Client: The target is a ubiquitin-like domain-containing protein from Archaea, and the sequence may be one domain of it. Target sequence: MMMRVKIVSAIGGDAWDMDVRPDMKIKKVKEEVAKRKKVPEDAISIAFRGFQVNDDRTIEELGVEEGDKLYVIVRATGG
The starting binder is an antibody Fv, with a heavy chain (HC) and a light chain (LC). Starting sequences: VH: EVQLVESGGGLVRPGRSLRLSCTVSGFPLSKLQISWVRQAPGKGLEWISFIITYHRVETKEYAASVKGRFTISRDDSKNIAYLQMNSLKTEDTAVYYCTRIHRDYDDGSFHISLDVWGQGTTVTVSS VL: DIQMTQSPSSLSASVGDRVTITCRTSQDVFGFLAWYQQKPGKAPKLLIFDASRLQTGVPSRFSGSGSGTVFTLTISSLQPEDFAAYYCQQHLIGPYTFGQGTRLEIK

Modelled complex:
């Protein structure tokens, strides 16, 4: 069953809806964001409810619900 | 009214351990989220750790300065949160505050603040 | 980690003055920013959360504003009891980093 979440990105300063499945991993969310923003996956981090979420966690494991926001930020690499 | 009281501070030599307690009254600790913040003498505030439970998942995070040496924990039956501090260094000398992480959900996001603070307990690490 | 830089580091002002303190973040924190006051010898006290929302019991002369990476705390008419240190903190993502602090002296 798909649910709709909102991606809010510091990269490019935009927000959009994304359809996700409960078993979808955060790695897949990062892949779709990276493709859309034309940046490497390892350049981004996802924040949810005040903490960085691991790539291996699924939407349902995190307790993400319809209409929740996932924040995309730049992962600092030395600078 | 939620109140937090820290205890367990004192004078210790480098390399030793201390356990700080944060006693919670006026509300069940099982329904709270807890952070520790410290302040070295004459310096600013430094966030050091939190313990957050969401959707049956407990998440602990630590500042780089204490990661691997400090462990945050809680005993909900006693209404006490703990900070176990191992391998103490002189730079760990500070007043340690226990704080409540207040979370309010609105428009798809959690809105977070540290709205309740204890009075602090002093840890001095010196030879 | 998200770095937080406050300016100025210290300032002196007279009772009745309008005072502004700035917090800059190393990347967008989406308004997840709080301000705290700490009087000498006391625990910090929450003033503002979500960049601009006033905590219950805080006098209305305190206000917060800003978005993106730049935020301000304003005291519209400085009172003697406002002598304190002021800190910003982001709550977007752990670690919940603080700014280095601003010391306000009343003179």
């Amino acid at each position: 069953m798909m649910m709709r979440v909102k991606i809010v990105s510091a990269i490019g300063g935009d927000a959009w809806d994304m359809d996700v499945r409960p078993d979808m991993k955060i790695k897949k969310v990062k892949e779709e964001v990276a493709k859309r923003k034309k940046v490497p996956e390892d350049a981004i981090s996802i924040a949810f409810r005040g903490f960085q979420v691991n790539d291996d966690r699924t939407i349902e494991e995190l307790g993400v619900e319809e209409g929740d926001k996932l924040y995309v930020i730049v992962r600092a690499t030395g600078g | 009214e939620v109140q937090l009281v820290e205890s367990g501070g004192g004078l210790v030599r480098p390399g030793r351990s201390l356990r700080l307690s944060c006693t919670v009254s006026g509300f069940p600790l099982s329904k709270l989220q807890i952070s520790w913040v410290r302040q070295a003498p004459g310096k600013g505030l430094e966030w050091i750790s939190f313990i957050i439970t969401y959707h049956r998942v407990e998440t602990k995070e630590y500042a780089a300065s204490v990661k691997g040496r400090f462990t945050i924990s809680r005993d909900d039956s006693k209404n006490i949160a703990y900070l176990q501090m191992n391998s103490l260094k002189t730079e760990d000398t500070a007043v340690y505050y226990c704080t409540r992480i207040h979370r309010d959900y609105d428009d798809g996001s959690f809105h977070i603040s540290l709205d309740v603070w204890g009075q602090g307990t002093t840890v001095t690490v010196s030879s | 980690d998200i770095q937080m830089t406050q300016s100025p580091s210290s300032l002196s002002a007279s009772v009745g003055d309008r005072v502004t303190i700035t917090c800059r973040t190393s990347q967008d924190v989406f308004g997840f920013l709080a301000w705290y006051q700490q009087k000498p010898g006391k625990a910090p006290k929450l003033l503002i959360f979500d960049a601009s929302r006033l905590q219950t019991g805080v006098p209305s002369r305190f206000s917060g504003s800003g978005s993106g990476t730049v935020f301000t705390l304003t005291i519209s008419s400085l009172q003697p009891e406002d002598f304190a240190a002021y800190y910003c903190q982001q709550h977007l993502i752990g670690p919940y980093t603080f700014g280095q602090g601003t010391r306000l002296e009343i003179k």
How does it sit on the target?

Consultant: Residues are numbered sequentially along each chain. Everything here, structures and outcomes alike, is a structural model's prediction: likely, but not verified by experiment.

In the modelled complex, both chains share the site. From CDR-H2, HC Tyr54 packs on target Phe48, Arg49 and Gly63 and hydrogen-bonds to Arg49 and the backbone of Gly63; HC His55 also packs on Gly63. From CDR-H3, HC Tyr105 and HC Phe110 pack on target Arg49, Tyr105 hydrogen-bonds to Asp68, HC Asp107 forms a salt bridge with Lys69, and HC Ser109 hydrogen-bonds to Tyr71.

The light chain covers a greasier patch. LC Phe30 packs on target Val8, Ser9, Ala10 and Tyr71; LC Phe32 and LC Leu92 also pack on Tyr71. LC Ile93 packs on Ala47, Phe51, Gln52 and Ile73, LC Gln27 reaches Ile73 and Val74, and LC Tyr96 packs on Gly50 and hydrogen-bonds to its backbone.

Client: My supervisor asked me to check LC H91L, in CDR-L3. Is that version a better binder than the starting design?

Consultant: Yes, it's predicted to be far better, and it becomes the running best. The contacts don't explain why: His91 only grazes target Gly50, and so does Leu91. Elsewhere, HC Arg103 gains a hydrogen bond to the backbone of target Arg49, while HC Asp107 loses its salt bridge with Lys69 and HC Tyr54 its bond to the Gly63 backbone.

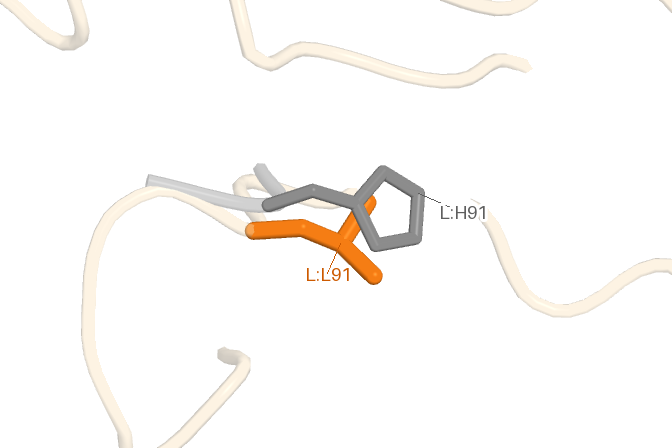
Close-up of LC H91L, with the old side chain gray and the new one orange; no target residue, which would be blue, is close enough to be drawn. The close-ups each come from a single predicted structure, whose polar contacts are dashed; the text goes by what most predictions agree on, which may be fewer bonds.

Client: For my report I need a short answer: what is the expected effect of HC F50G/HC Y54F/HC F110Q/LC Y96A on binding?

Consultant: Expected to diminish it greatly; the running best stays. The model finds no dependable placement for this mutant, so its new contacts can't be read. In the running best, HC Tyr54 hydrogen-bonds to target Arg49, HC Phe110 packs on Arg49, and LC Tyr96 holds Gly50, while HC Phe50 only grazes Gly50 and Phe51. Shrinking or altering all four probably strips away useful surface, but the blame can't be divided.

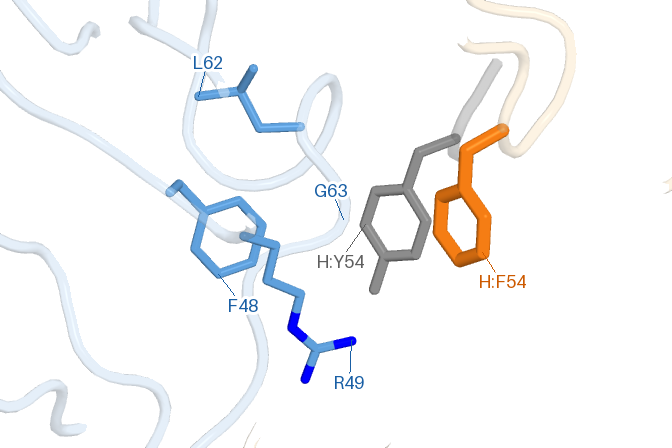
Close-up of HC Y54F, laid onto the earlier design's pose, with target Phe48, Arg49, Leu62 and Gly63.

Client: How is the thermodynamic favourability of binding affected by HC Y105W/LC F30Y/LC L92A/LC Y96D?

Consultant: It is predicted to go down, by a large margin, so the running best is kept. Again no reliable pose emerges. The changes touch HC Tyr105 on target Arg49, LC Phe30 on the Val8 to Ala10 stretch and Tyr71, LC Leu92 on Ala47 and Tyr71, and LC Tyr96 on Gly50. Leu92 to Ala removes greasy bulk, a plausible part of the loss, but nothing here isolates it.

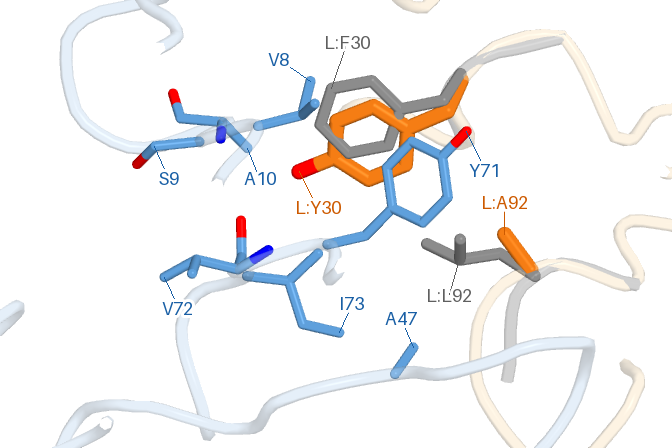
Close-up of LC F30Y and LC L92A, laid onto the earlier design's pose, with target Val8, Ser9, Ala10, Ala47, Tyr71, Val72 and Ile73.

Client: Is the HC Y54N/HC H55L/HC F110E/LC D28L version a better binder than the running best?

Consultant: No, it's predicted to be a far poorer binder, and the running best stands. Yet the pose holds and looks busy. HC Asn54 gives up target Phe48 and Arg49, packing on Phe51 and hydrogen-bonding to the backbone of Leu62 instead. HC Leu55 keeps Gly63 but loses Leu62. HC Glu110 still packs on Arg49 and adds a salt bridge to it, and LC Leu28 packs on Ala10, which Asp28 only grazed. These contacts don't account for the drop, a warning that a new salt bridge guarantees nothing.

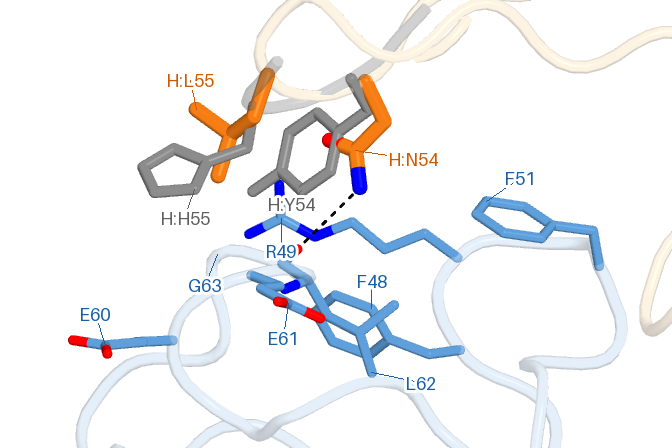
Close-up of HC Y54N and HC H55L, with target Phe48, Arg49, Phe51, Glu60, Glu61, Leu62 and Gly63.

Client: What is the expected effect of LC F30W, in CDR-L1, on binding?

Consultant: Expected to diminish it greatly, so the running best is unchanged. This is a single change, so the effect belongs to position 30. LC Phe30 packs on target Val8, Ser9, Ala10 and Tyr71; with Trp30 the model loses its firm placement. Tryptophan is also aromatic but larger, so the likely problem is room.

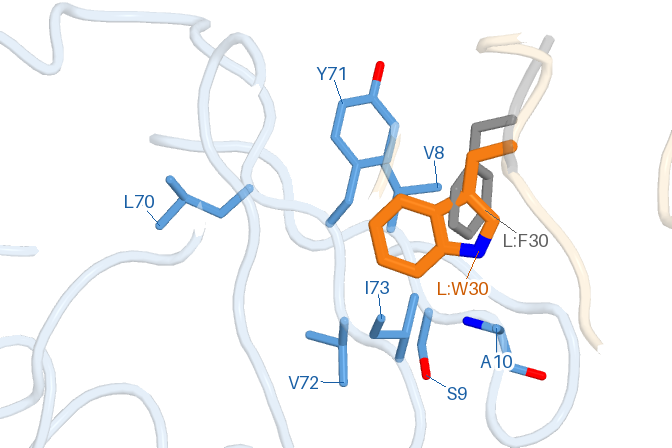
Close-up of LC F30W, laid onto the earlier design's pose, with target Val8, Ser9, Ala10, Leu70, Tyr71, Val72 and Ile73.

Client: How is the favourability of binding affected by HC R103A/HC I112L/LC D28Y/LC F32L?

Consultant: It is predicted to go down sharply; the running best remains. HC Ala103 can't replace the side-chain hydrogen bond that Arg103 makes to the backbone of target Arg49, which may be part of the cost. HC Ile112 only grazed Gly50, and Leu112 has no lasting contact. LC Tyr28 packs on Ala10, and LC Leu32 still packs on Tyr71. New hydrogen bonds from HC Gly108 and HC Ser109 to Lys69 evidently don't compensate. The four changes can't be separated.

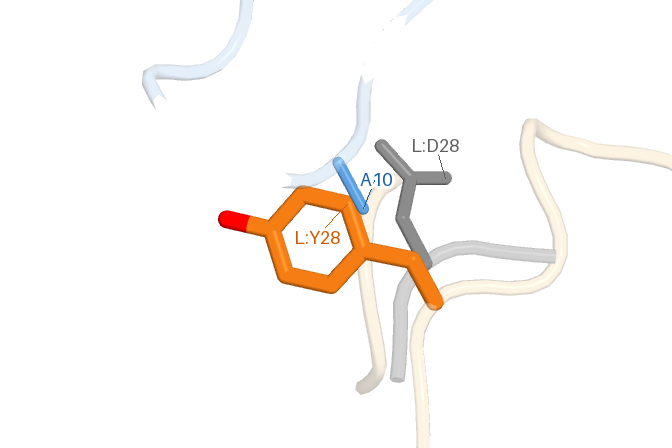
Close-up of LC D28Y, with target Ala10.

Client: Is the HC S109K version, in CDR-H3, a better binder than the running best?

Consultant: No, it's predicted to be far poorer, and the running best stays. HC Ser109 has no lasting target contact in the running best, yet with Lys109 the model can't settle on a pose. Target Lys69 lies within reach of this loop, so repulsion between two positive charges is a possible reason, though not one the contacts show.

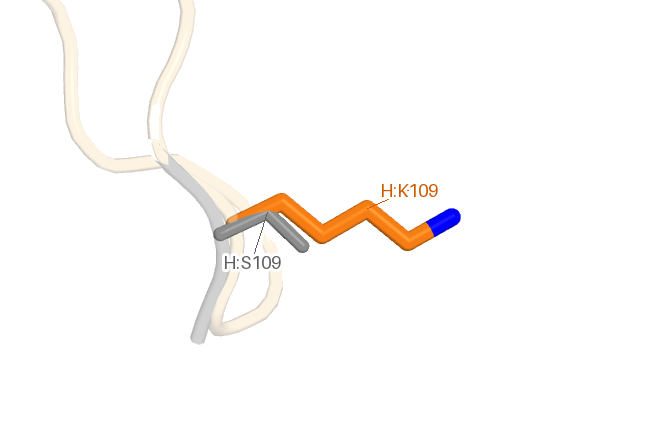
Close-up of HC S109K, laid onto the earlier design's pose; no target residue is close enough to be drawn.

Client: What is the expected effect of HC Q33N/HC Y54N/HC R56K/HC D107G on binding?

Consultant: Expected to enhance it, plainly though not hugely; this mutant becomes the running best. Only position 54 changes its listed contacts: HC Tyr54 packed on target Phe48 and Arg49 and hydrogen-bonded to Arg49, whereas Asn54 packs on Phe51 and hydrogen-bonds to the backbone of Leu62. A small polar side chain evidently can serve here. Positions 33, 56 and 107 have no lasting contact before or after, but the credit still belongs to the set. The same Y54N appeared earlier in a much poorer mutant, so its company matters.

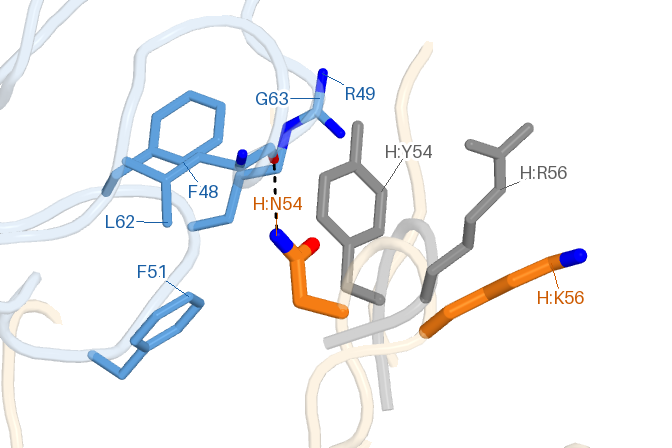
Close-up of HC Y54N and HC R56K, with target Phe48, Arg49, Phe51, Leu62 and Gly63.

Client: How is the favourability of binding affected by LC I93N, in CDR-L3?

Consultant: It is predicted to go down, and by a lot, so the running best holds. LC Ile93 packs on target Ala47, Gln52 and Ile73; with Asn93 no trustworthy pose remains. The likely reason is polarity: asparagine is a poor swap for a greasy side chain resting against alanine and isoleucine. As a single change, it points squarely at this position.

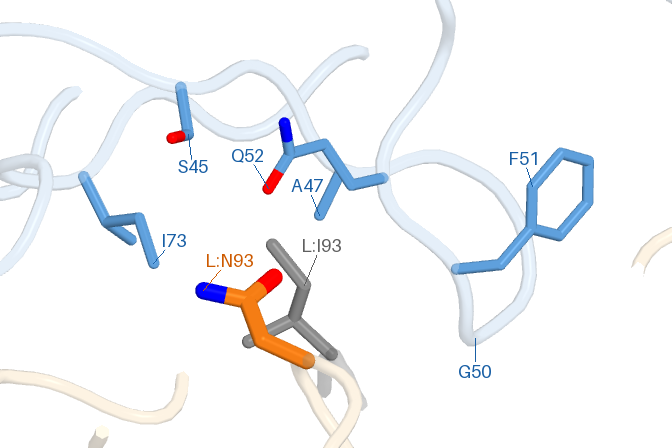
Close-up of LC I93N, laid onto the earlier design's pose, with target Ser45, Ala47, Gly50, Phe51, Gln52 and Ile73.

Client: Is the LC L92I version a better binder than the running best?

Consultant: No, they're predicted to be about on par, so the running best isn't replaced. LC Leu92 packs on target Ala47 and Tyr71; Ile92 keeps Tyr71 and trades Ala47 for Ile73, which LC Phe30 now also touches. Leucine and isoleucine are similar in size and greasiness, which probably explains the tie.

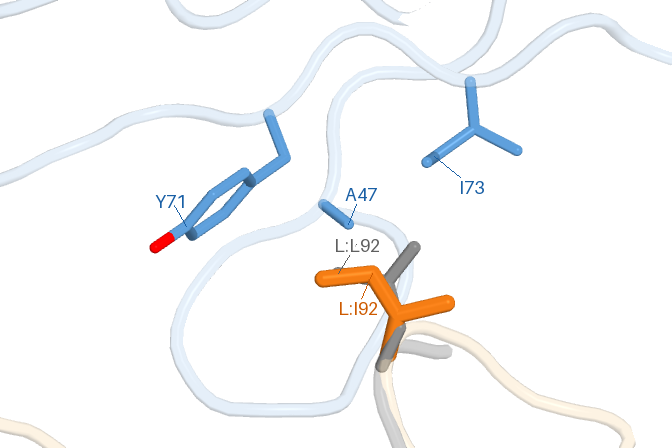
Close-up of LC L92I, with target Ala47, Tyr71 and Ile73.

Client: What is the expected effect of HC N54L/HC Y105L/LC L92T/LC Y96H on binding?

Consultant: Expected to have roughly no effect; the running best stays. HC Leu54 loses the hydrogen bond to Leu62 but packs on target Phe48, Arg49, Phe51 and Leu62. HC Leu105 only grazes Arg49 and drops the bond to Asp68, and LC Thr92 makes only glancing contacts. LC His96 keeps the hydrogen bond to the Gly50 backbone. Wider greasy contact at 54 may offset the losses, but only the group's balance is known.

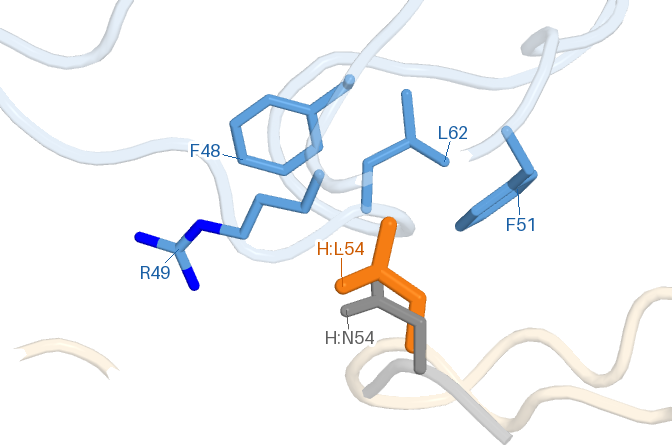
Close-up of HC N54L, with target Phe48, Arg49, Phe51 and Leu62.

Client: How is the favourability of binding affected by LC F30D?

Consultant: It is predicted to go down steeply, leaving the running best in place. LC Asp30 makes a salt bridge with target Lys69 and a hydrogen bond to Tyr71, still packing on Tyr71, but it abandons Val8, Ser9 and Ala10. The likely lesson is that a charge can't replace the aromatic ring's broad greasy contact here.

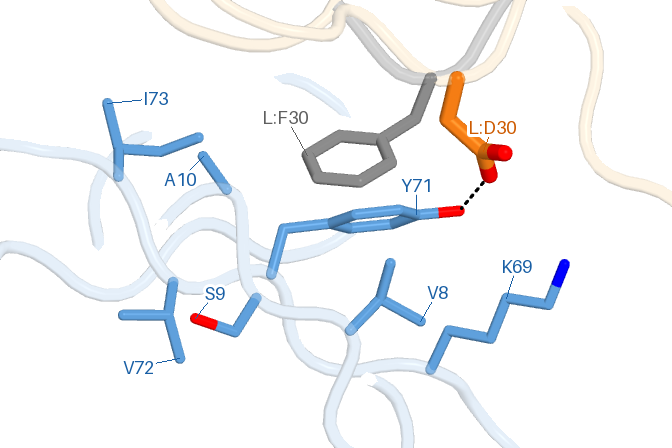
Close-up of LC F30D, with target Val8, Ser9, Ala10, Lys69, Tyr71, Val72 and Ile73.

Client: Is the HC N54R/HC Y105F/LC L92V/LC Y96R version a better binder than the running best?

Consultant: No, it's predicted to be far poorer, and the running best stands. The pose is lost. At stake are HC Asn54 on target Phe51 and Leu62, HC Tyr105 on Arg49 and Asp68, LC Leu92 on Ala47 and Tyr71, and LC Tyr96 on Gly50. Two added arginines near the target's own Arg49 may bring repulsion, but the changes came together.

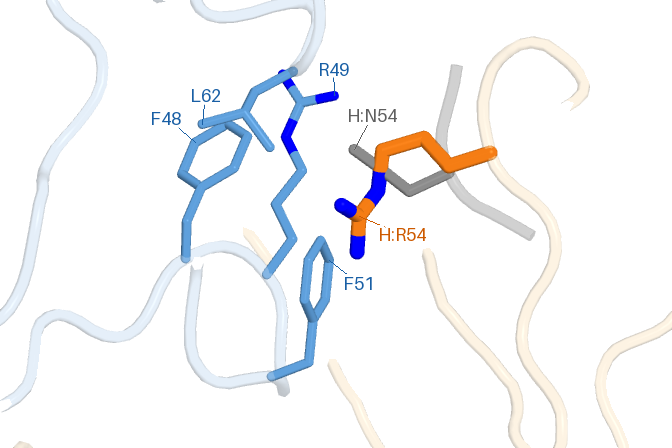
Close-up of HC N54R, laid onto the earlier design's pose, with target Phe48, Arg49, Phe51 and Leu62.

Client: What is the expected effect of HC T59I, in CDR-H2, on binding?

Consultant: Expected to diminish it greatly, so the running best is kept. HC Thr59 merely grazes target Phe51, and with Ile59 the model has no secure placement. The contacts don't explain so large a fall from one modest change.

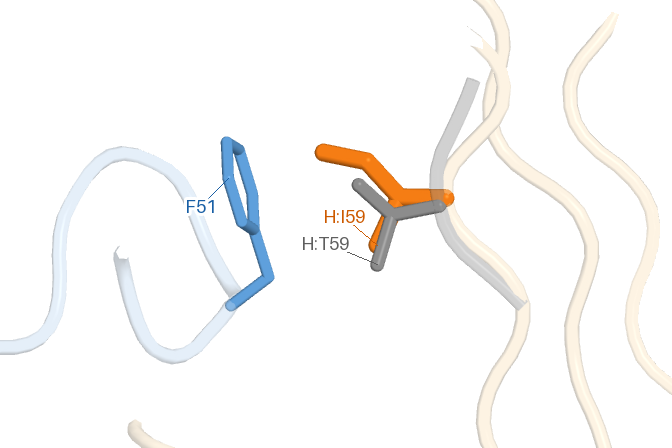
Close-up of HC T59I, laid onto the earlier design's pose, with target Phe51.

Client: How is the favourability of binding affected by HC F50D/HC N54G/HC R103K/LC I93V?

Consultant: It is predicted to go down heavily; the running best remains. No dependable pose survives. HC Gly54 has no side chain to hydrogen-bond to the Leu62 backbone as Asn54 does, a probable cost. HC Asp50 also puts a charge where Phe50 grazed target Gly50 and Phe51, HC Lys103 replaces the arginine bonded to the Arg49 backbone, and LC Val93 is slightly smaller than Ile93. Their shares are unknown.

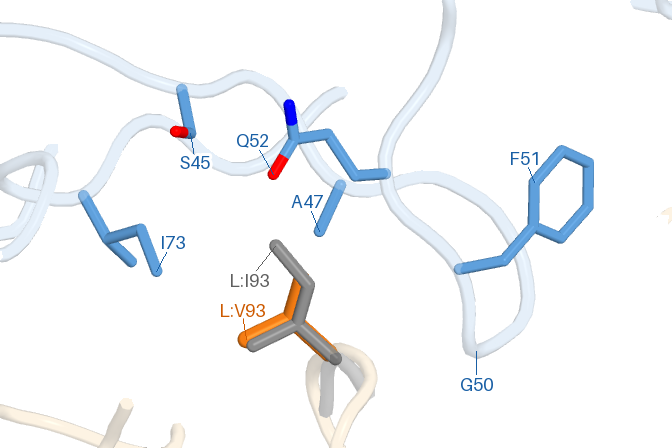
Close-up of LC I93V, laid onto the earlier design's pose, with target Ser45, Ala47, Gly50, Phe51, Gln52 and Ile73.

Client: Is the HC F50W/HC H55L/HC V57Y/LC I93L version a better binder than the running best?

Consultant: No, it's predicted to be far poorer, and the running best stays. The pose persists, and HC Tyr57 even packs on target Arg57 and Leu62, which Val57 didn't. But HC Leu55 loses Gly63, HC Trp50 only grazes Gly50, and LC Leu93 keeps Gln52 and Ile73 while losing Ala47. LC Leu92 leaves Ala47 too, so poorer greasy cover there may contribute. No single change can be blamed.

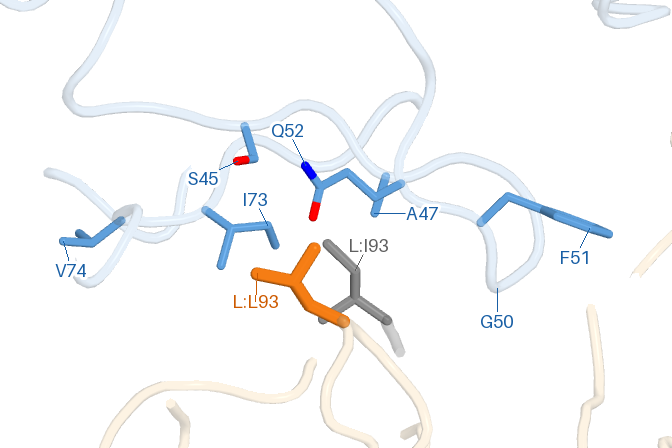
Close-up of LC I93L, with target Ser45, Ala47, Gly50, Phe51, Gln52, Ile73 and Val74.

Client: What is the expected effect of HC N54H on binding?

Consultant: Expected to have about no effect, so the running best isn't replaced. HC His54 does what Asn54 did, packing on target Phe51 and hydrogen-bonding to the backbone of Leu62. Both side chains are polar, which probably explains the match.

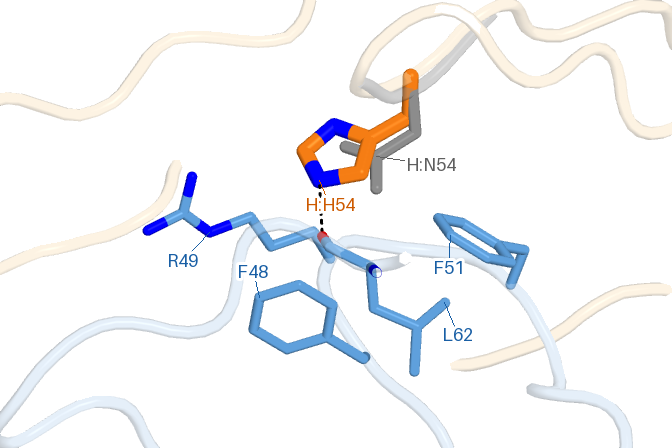
Close-up of HC N54H, with target Phe48, Arg49, Phe51 and Leu62.

Client: Which design is the overall best, then?

Consultant: The one carrying LC H91L plus HC Q33N/HC Y54N/HC R56K/HC D107G, predicted to bind far better than the starting design. Final sequences: VH: EVQLVESGGGLVRPGRSLRLSCTVSGFPLSKLNISWVRQAPGKGLEWISFIITNHKVETKEYAASVKGRFTISRDDSKNIAYLQMNSLKTEDTAVYYCTRIHRDYDGGSFHISLDVWGQGTTVTVSS VL: DIQMTQSPSSLSASVGDRVTITCRTSQDVFGFLAWYQQKPGKAPKLLIFDASRLQTGVPSRFSGSGSGTVFTLTISSLQPEDFAAYYCQQLLIGPYTFGQGTRLEIK

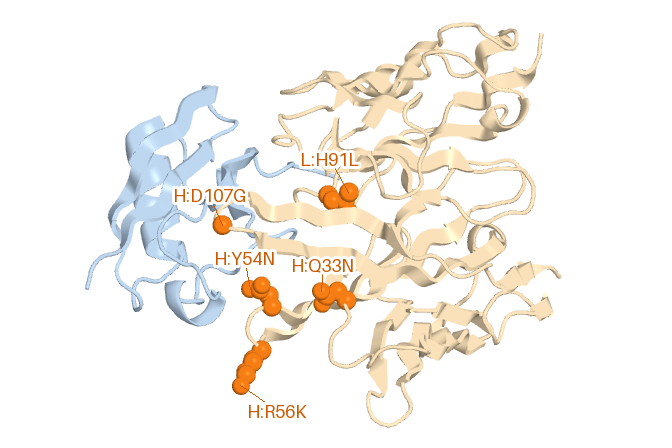
The whole final complex, with the target pale blue, the binder pale orange and the side chains that differ from the start as orange spheres.

Client: What does this target want from a binder?

Consultant: The predictions favor a greasy light-chain core flanked by polar heavy-chain contacts. LC Phe30 looks most demanding: Trp and Asp each fail alone, and Tyr appears only in a failing group. Keep LC Ile93 as well; Asn fails alone, while Val and Leu appear only in poorer groups. LC 92 is more forgiving: Leu and Ile are level, and Thr passes within a group. At LC 96, favor Tyr, holding the Gly50 backbone; His is tolerated in a group, while Ala, Asp and Arg occur only in failing ones.

On the heavy chain, position 54 suits Asn or His, reaching target Phe51 and the Leu62 backbone; Leu passes in a group. Keep Arg103, Tyr105 and Phe110 around target Arg49, though Leu105 is tolerated in one group and the evidence for all three comes from combined changes. Avoid Lys at 109 and Ile at 59, each predicted to be very costly alone. Above all, don't chase salt bridges: mutants that gained them at LC 30 and HC 110 are predicted to be far worse, and the best design does without the starting one to Lys69.